# Editing a two-helix minibinder against a cupredoxin domain

The starting design was a 64-residue minibinder that laid two helices against a cupredoxin domain-containing protein from a Bdellovibrionales bacterium.

Target: MTKSHFILFLLNLLIFATSLEASQYSLETKNGYFFPEVIEIPANEKVILLVKNTGSEAEEFESLELNREKIVLPGKTIKVKLGPLKPGEYSFFGEFHPNTANGKILVK

Starting binder: SAEEEIKILMKAIGNVVDNYIKKAKELKKKGKATPEQRRKDLEYFIRKIREILDVMEEVLREAQ

Modelled complex:
């Protein structure tokens, strides 16, 4: 193996390692609602849920089953790290609008 | 602005207060307002208020 082949091999290993970052999924909260209300993510792997607040009121992404709670202010996006999770349904809600801000994560 | 974000967080405090009061009334109507449940609900309320205060402090720190 020549020096140039060895260097190219090492560069490919570095690129491969960086490509193993967690998949990202998007969730919107707006004035007491979540969109979509049902979001699917894969089982048995780490996921990043991006929660963007496009409304004018504060919200808190909260899930008792996932032990997650995080406030998101208008115009902000928060990252919620999830998994690895077993297949199933995991509920979430908005603490500041619990009557309307409800949703589920389907893990398959 | 920081001022606008603080006002928004003040409204969130109001929402937490309303949720606590509504739950307390609902439990009383259903005969489920036990001392243990009231303690749990108050501890939850205090924790939620503390979370909002922490975010307010963060907003103030970032407003430079």
């Amino acid at each position: 193996m020549t020096k140039s082949h060895f260097i190219l091999f090492l560069l490919n290993l570095l690129i491969f390692a960086t490509s193993l970052e967690a998949s990202q999924y998007s969730l919107e909260t707006k004035n007491g609602y979540f969109f979509p209300e049902v979001i699917e993510i894969p089982a048995n792997e780490k996921v990043i849920l991006l929660v963007k607040n496009t409304g004018s009121e504060a919200e808190e992404f909260e899930s008792l089953e996932l032990n997650r709670e995080k406030i998101v202010l208008p115009g902000k996006t928060i990252k919620v790290k999830l998994g690895p999770l077993k297949p199933g349904e995991y509920s979430f809600f908005g603490e500041f609008h619990p009557n309307t801000a409800n949703g589920k994560i389907l893990v398959k | 602005s920081a001022e606008e974000e603080i006002k928004i967080l003040m409204k969130a405090i109001g929402n937490v207060v309303d949720n606590y009061i509504k739950k307390a009334k609902e439990l009383k109507k259903k005969g489920k307002a036990t001392p243990e449940q009231r303690r749990k609900d108050l501890e939850y309320f205090i924790r939620k208020i503390r979370e909002i205060l922490d975010v307010m402090e963060e907003v103030l720190r970032e407003a430079q």

Helix 1 lay along the target's loops, touching E57, L73, P74 and F96. Helix 2 faced the strands, where the target's acidic E60, E62 and E69 sat near its hydrophobic I71. All structures and binding outcomes here were computed, not measured.

## Y44E and E51L

The binder's Y44 hydrogen-bonded to the target's E62 and E95, while its E51 sat near the like-charged E60 and E69. As a variant of the starting design, this mutant was a weaker predicted binder.

L51 packed against E69 and I71, but E44 lost the tyrosine's bonds and brought negative charge close to E62. Helix 1 also lost contacts with E57 and F96. Repulsion at 44 may have outweighed any benefit at 51.

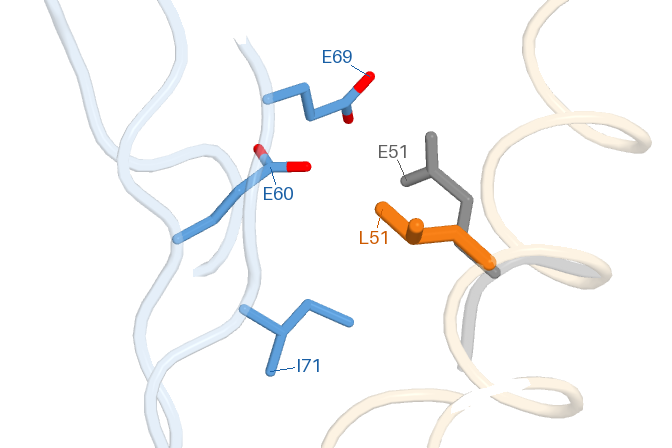
E51L beside the target's E60, E69 and I71, with the old side chain gray, the new one orange and target residues blue. In every panel, a dashed line is a polar contact in that particular model; the text counts only contacts that most of the models share.

## I8L and E51L

On helix 1, I8 rested against the target's E57, A58 and P74; E51 again faced the acidic strands. With both changed to leucine, predicted binding went up, and this became the working design.

L8 kept only P74, while L51 covered E69 and I71. The binder's I52 also reached I71, and its N19 gained a hydrogen bond to E95. Trading repulsion for hydrophobic packing at 51 plausibly helped, though neither edit was tested alone.

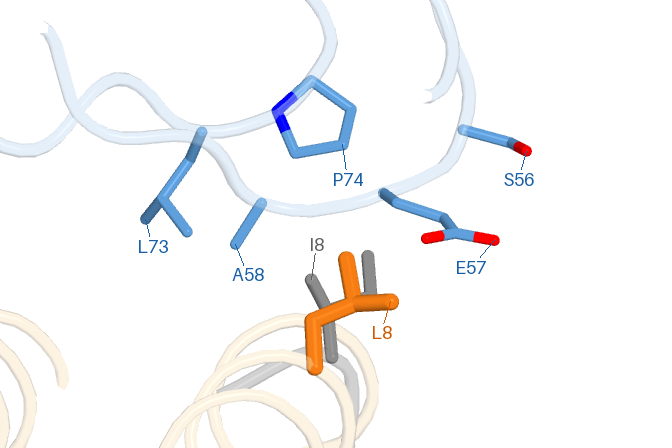
I8L with the target's E57, A58, L73 and P74.

## V16T and L51K

The binder's V16 leaned on the target's F96, and L51 on E69 and I71. Carrying these edits, the binder was expected to be weaker than the working design.

T16 only grazed F96. K51 touched E69 without forming a salt bridge, and both it and I52 lost I71. Both positions seemed to prefer nonpolar side chains, even with acids nearby.

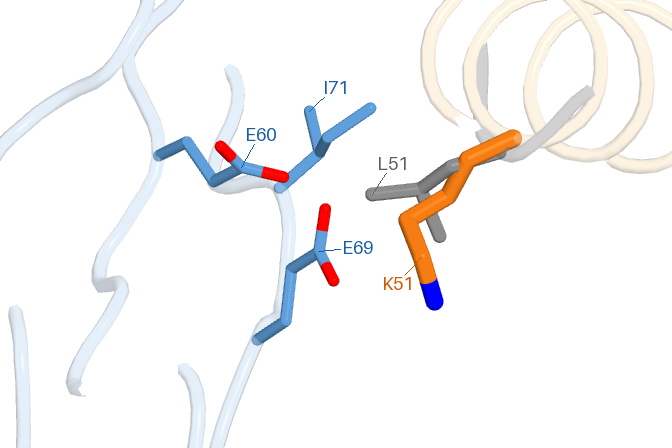
L51K with the target's E60, E69 and I71.

## N19S and K22R

The binder's N19 hydrogen-bonded to the target's E95, including its backbone, while K22 just brushed N99. The N19S/K22R variant was a far weaker predicted binder than the working design.

S19 hardly reached E95 or P98, and R22 made no lasting contact. Serine was probably too short to replace asparagine's hydrogen bonds.

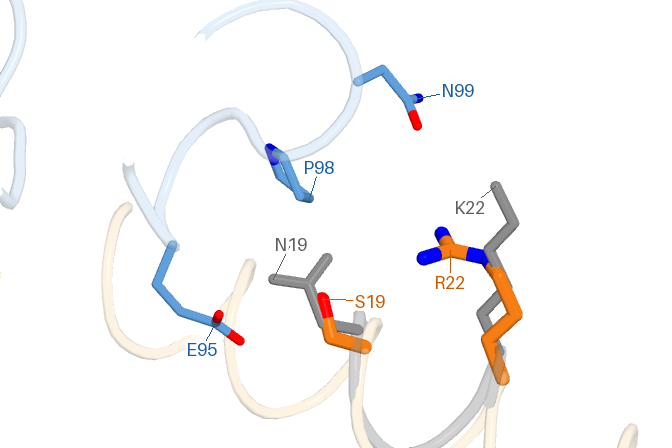
N19S and K22R with the target's E95, P98 and N99.

## L8F and K48R

L8 touched the target's P74, and the binder's K48 formed salt bridges with E60, E62 and E69 while packing against E60 and E95. This mutant was modelled as a much weaker binder.

It had no reliable pose, so its contacts could not be read. Arginine's broad head might not fit where lysine did, or phenylalanine might crowd the loop.

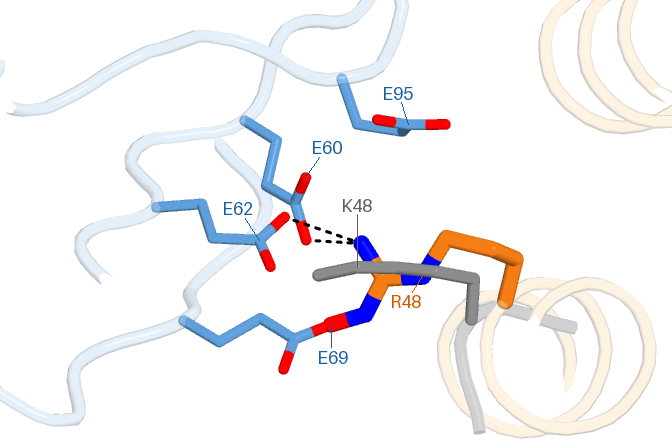
K48R with the target's E60, E62, E69 and E95.

## E5F and L51F

The binder's E5 lay against the target's L73, and L51 against E69 and I71. When both became phenylalanine, computed binding went down.

F5 added K76 and F51 added K70, while the binder's I52 lost I71. Touching more of the target was not enough; the rings may have disturbed the close fit around I71.

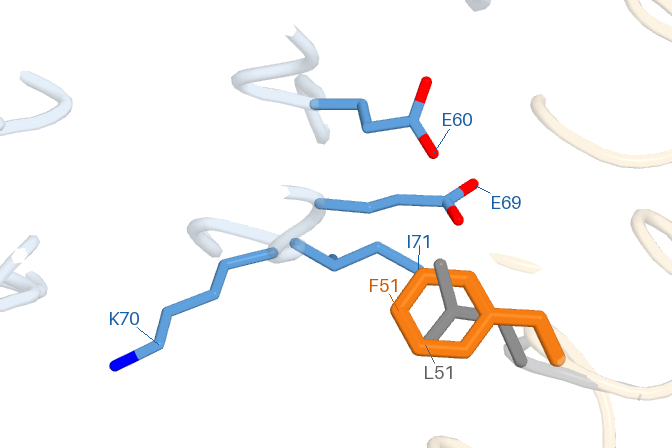
L51F with the target's E60, E69, K70 and I71.

## L8M and K22R

L8 sat on the target's P74, and the binder's K22 skimmed N99. With these edits, the binder was predicted to be weaker than the working design.

M8 still met P74, R22 held nothing steadily, and I52 slipped off I71, although other helix 1 contacts appeared. The cause was unclear. K22R had also accompanied N19S, so that mutant's larger drop pointed toward position 19.

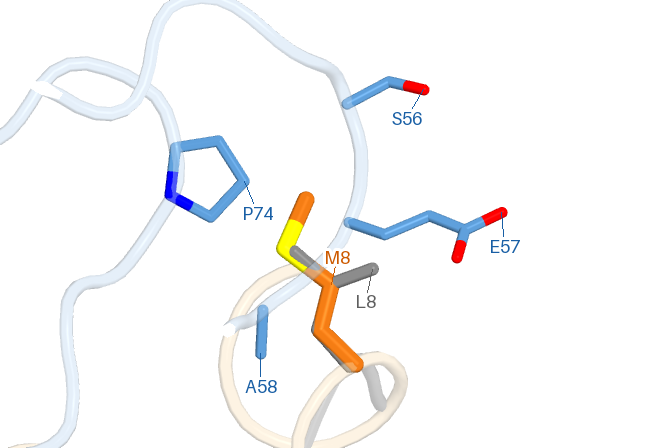
L8M with the target's E57, A58 and P74.

## N19D and R47H

The binder's N19 was hydrogen-bonded to the target's E95, and R47 formed a salt bridge with E69. The N19D/R47H variant came out far weaker in the prediction.

D19 lost steady contact, and the binder's N15 lost its bond to F96's backbone. H47 still hydrogen-bonded to E69, but without a salt bridge. Aspartate, like serine, probably could not replace the amide's hydrogen-bond donation, and its charge would repel E95.

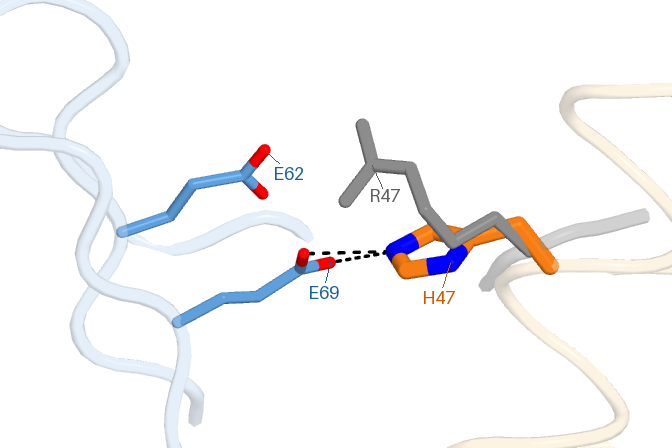
R47H with the target's E62 and E69.

## L9S and V59Q

The binder's L9 packed against the target's L73, which V59 on helix 2 touched only lightly. As a variant of the working design, this mutant was a much weaker predicted binder.

No dependable pose emerged. Making both residues polar may have removed the hydrophobic cover for L73, or loosened the binder's own helix packing.

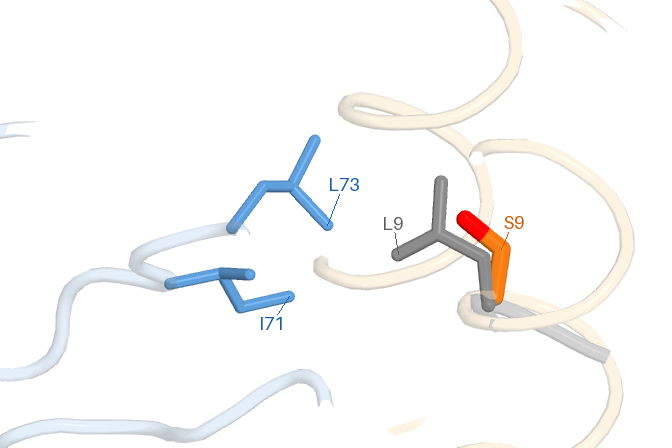
L9S laid onto the earlier design's pose, with the target's I71 and L73.

## E5D and L8I

The binder's E5 and L8 touched the target's L73 and P74, respectively. With E5 shortened and the original isoleucine restored at 8, predicted binding fell sharply.

D5 kept L73, and I8 touched A58 as well as P74, so the contacts did not explain the drop. Both replacements favor helices less than the residues they displaced, which might have mattered.

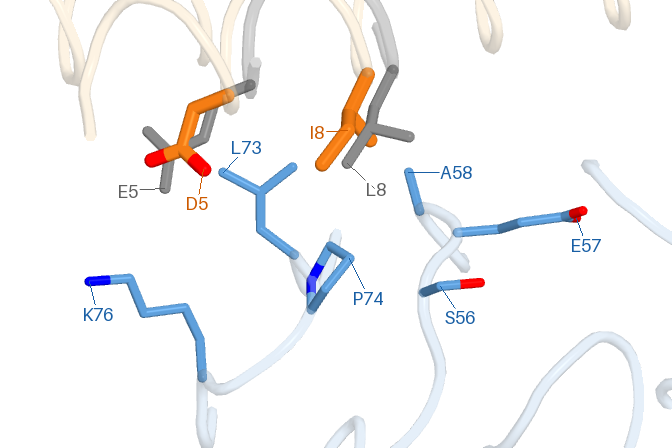
L8I and E5D with the target's A58, L73, P74 and K76.

## A12G and N15Y

The binder's A12 packed against the target's F96, and N15 hydrogen-bonded to that residue's backbone. Carrying these edits, the binder was predicted to be stronger, and it became the new working design.

Y15 packed against F96 and hydrogen-bonded to E57, while G12 made only glancing contact with F96. Tyrosine suits a spot with both an aromatic ring and an acid. Glycine, one turn away, may have made room for it, but the edits were never separated.

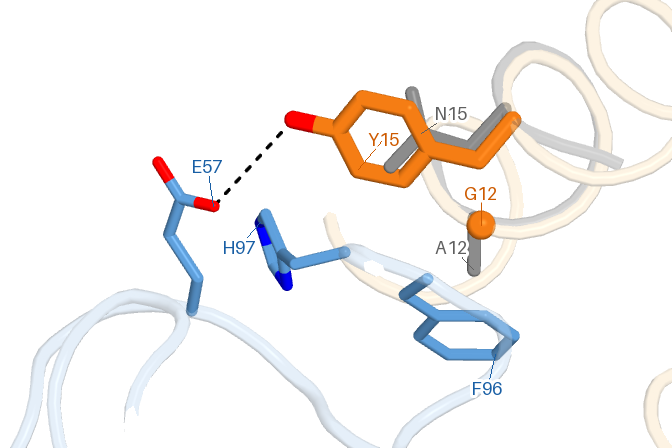
N15Y and A12G with the target's E57, F96 and H97.

## L9D and V55A

The binder's L9 now touched the target's I71 as well as L73, and V55 also rested on I71. The L9D/V55A variant was a far weaker predicted binder than the working design.

The model could not place it confidently. As with serine at 9, a polar residue probably suited this hydrophobic patch poorly, and alanine at 55 would have covered less of it.

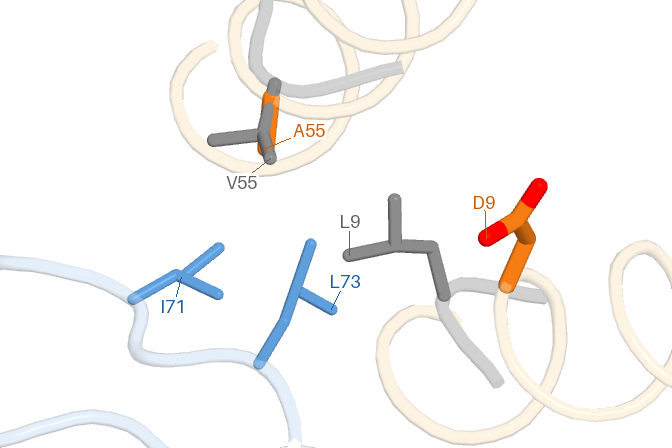
V55A and L9D laid onto the earlier design's pose, with the target's I71 and L73.

## K22V and R47L

The binder's K22 no longer had steady target contact, while R47 still paired with the target's E69. This mutant was computed to be a weaker binder.

Neither V22 nor L47 engaged the target consistently. Losing the salt bridge, as had also happened with histidine at 47, was the likeliest cost.

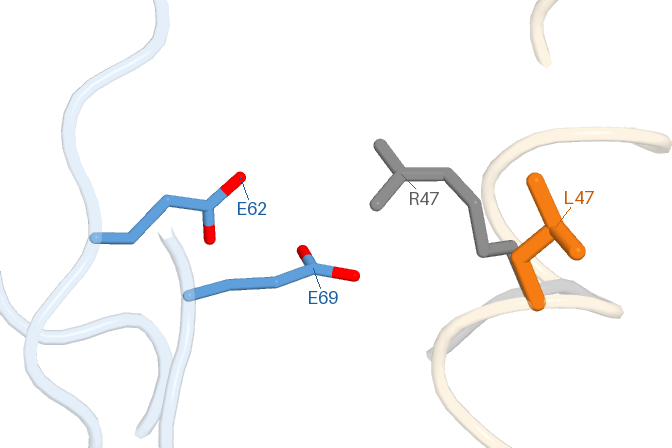
R47L with the target's E62 and E69.

## K29R and Y44E

The binder's K29 had no lasting contact, whereas Y44 hydrogen-bonded to the target's E62 and packed against and bonded to E95. With both edits applied, predicted binding went down.

R29 stayed uninvolved, and E44 sat near the negative E62 and E69. The binder's K48 gained a salt bridge to E95 but lost its packing on E60. This second loss with Y44E strengthened the case against an acid here.

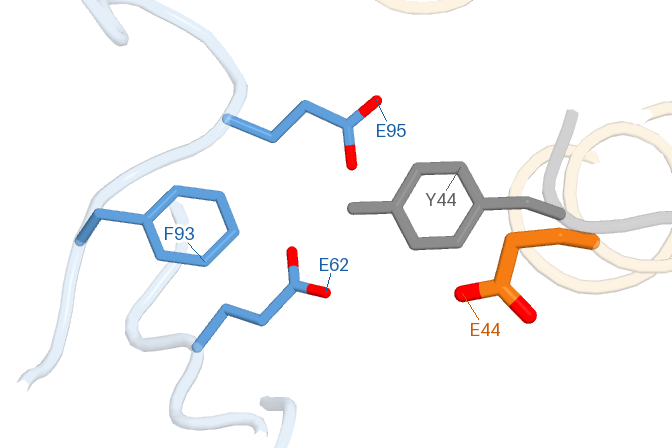
Y44E with the target's E62, F93 and E95.

## V17T and R50E

Neither V17 nor R50 of the binder touched the target steadily. Carrying these edits, the binder was expected to be about as strong as the working design.

T17 and E50 also stayed off the interface, which probably explained why even a charge reversal was tolerated.

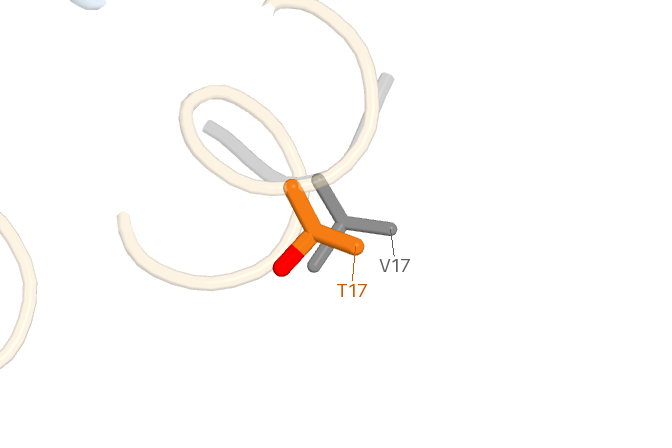
V17T, with no target residue close enough to be drawn.

## I21K and R50E

The binder's I21, like R50, made no consistent target contact. The I21K/R50E variant was about level with the working design in predicted binding.

Neither new residue engaged the target. Charge seemed to matter little at these positions.

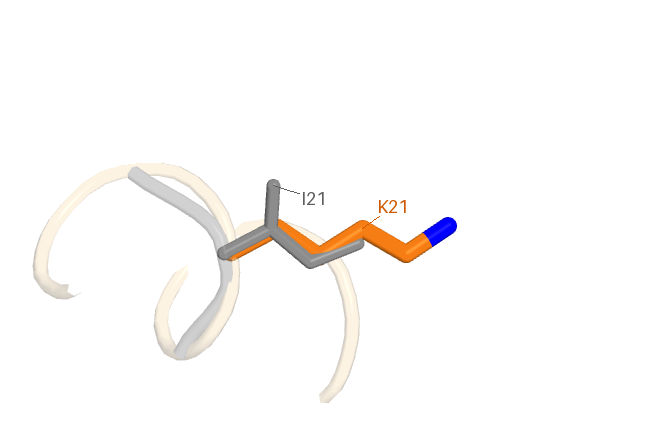
I21K, with no target residue near enough to show.

## L8V and K22V

L8 rested on the target's P74, and the binder's K22 had no steady partner. As a variant of the working design, this mutant was a weaker predicted binder.

V8 still touched P74 and V22 gained nothing, so the contacts left the loss unexplained. Valine's weaker preference for helices may have contributed at either position.

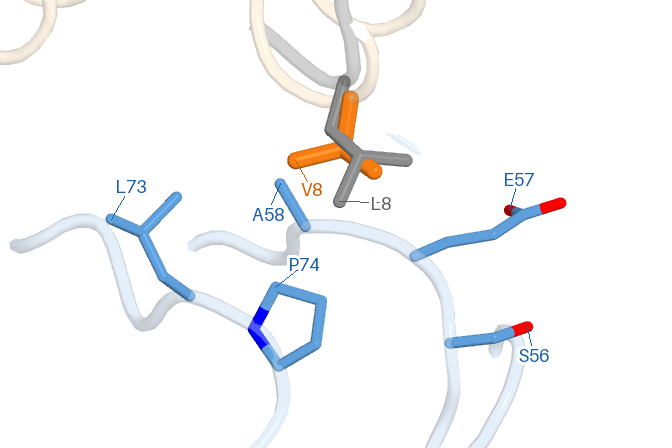
L8V with the target's E57, A58, L73 and P74.

## What this target wants from a binder

The best design carried I8L, A12G, N15Y and E51L. It had a confidently modelled interface and was predicted to bind far better than the start.

Final binder: SAEEEIKLLMKGIGYVVDNYIKKAKELKKKGKATPEQRRKDLEYFIRKIRLILDVMEEVLREAQ

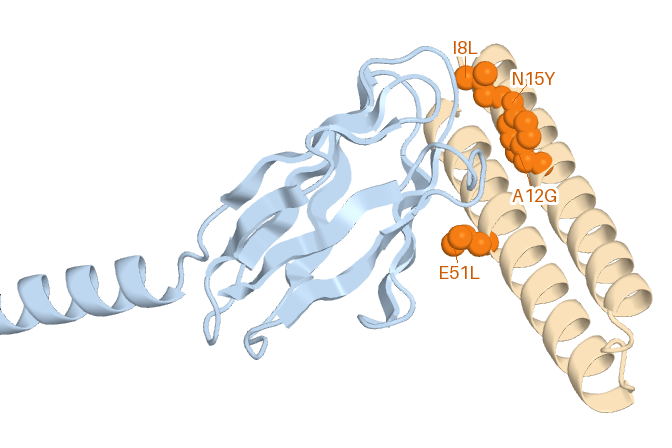
The whole final complex, with the target pale blue, the binder pale orange and side chains that differ from the start as orange spheres.

Edits came in pairs, so preferences at single positions remained inferences. Against the target's acidic E60, E62 and E69, the predictions favored keeping the binder's K48 and R47 for salt bridges and Y44 for hydrogen bonds. Over I71 and L73, they favored aliphatic side chains: the binder's L9, L51, I52 and V55. Along the loops, they favored L8 against P74, Y15 paired with G12 against F96 and E57, V16 beside F96, and N19's amide for E95.

The predictions argued against acids at binder positions 19, 44 and 51, polar residues at 9, and phenylalanines at 5 and 51 together. Even conservative swaps at 8 and 48 appeared only in mutants predicted to be weaker, while positions 17, 21 and 50 tolerated the changes tried.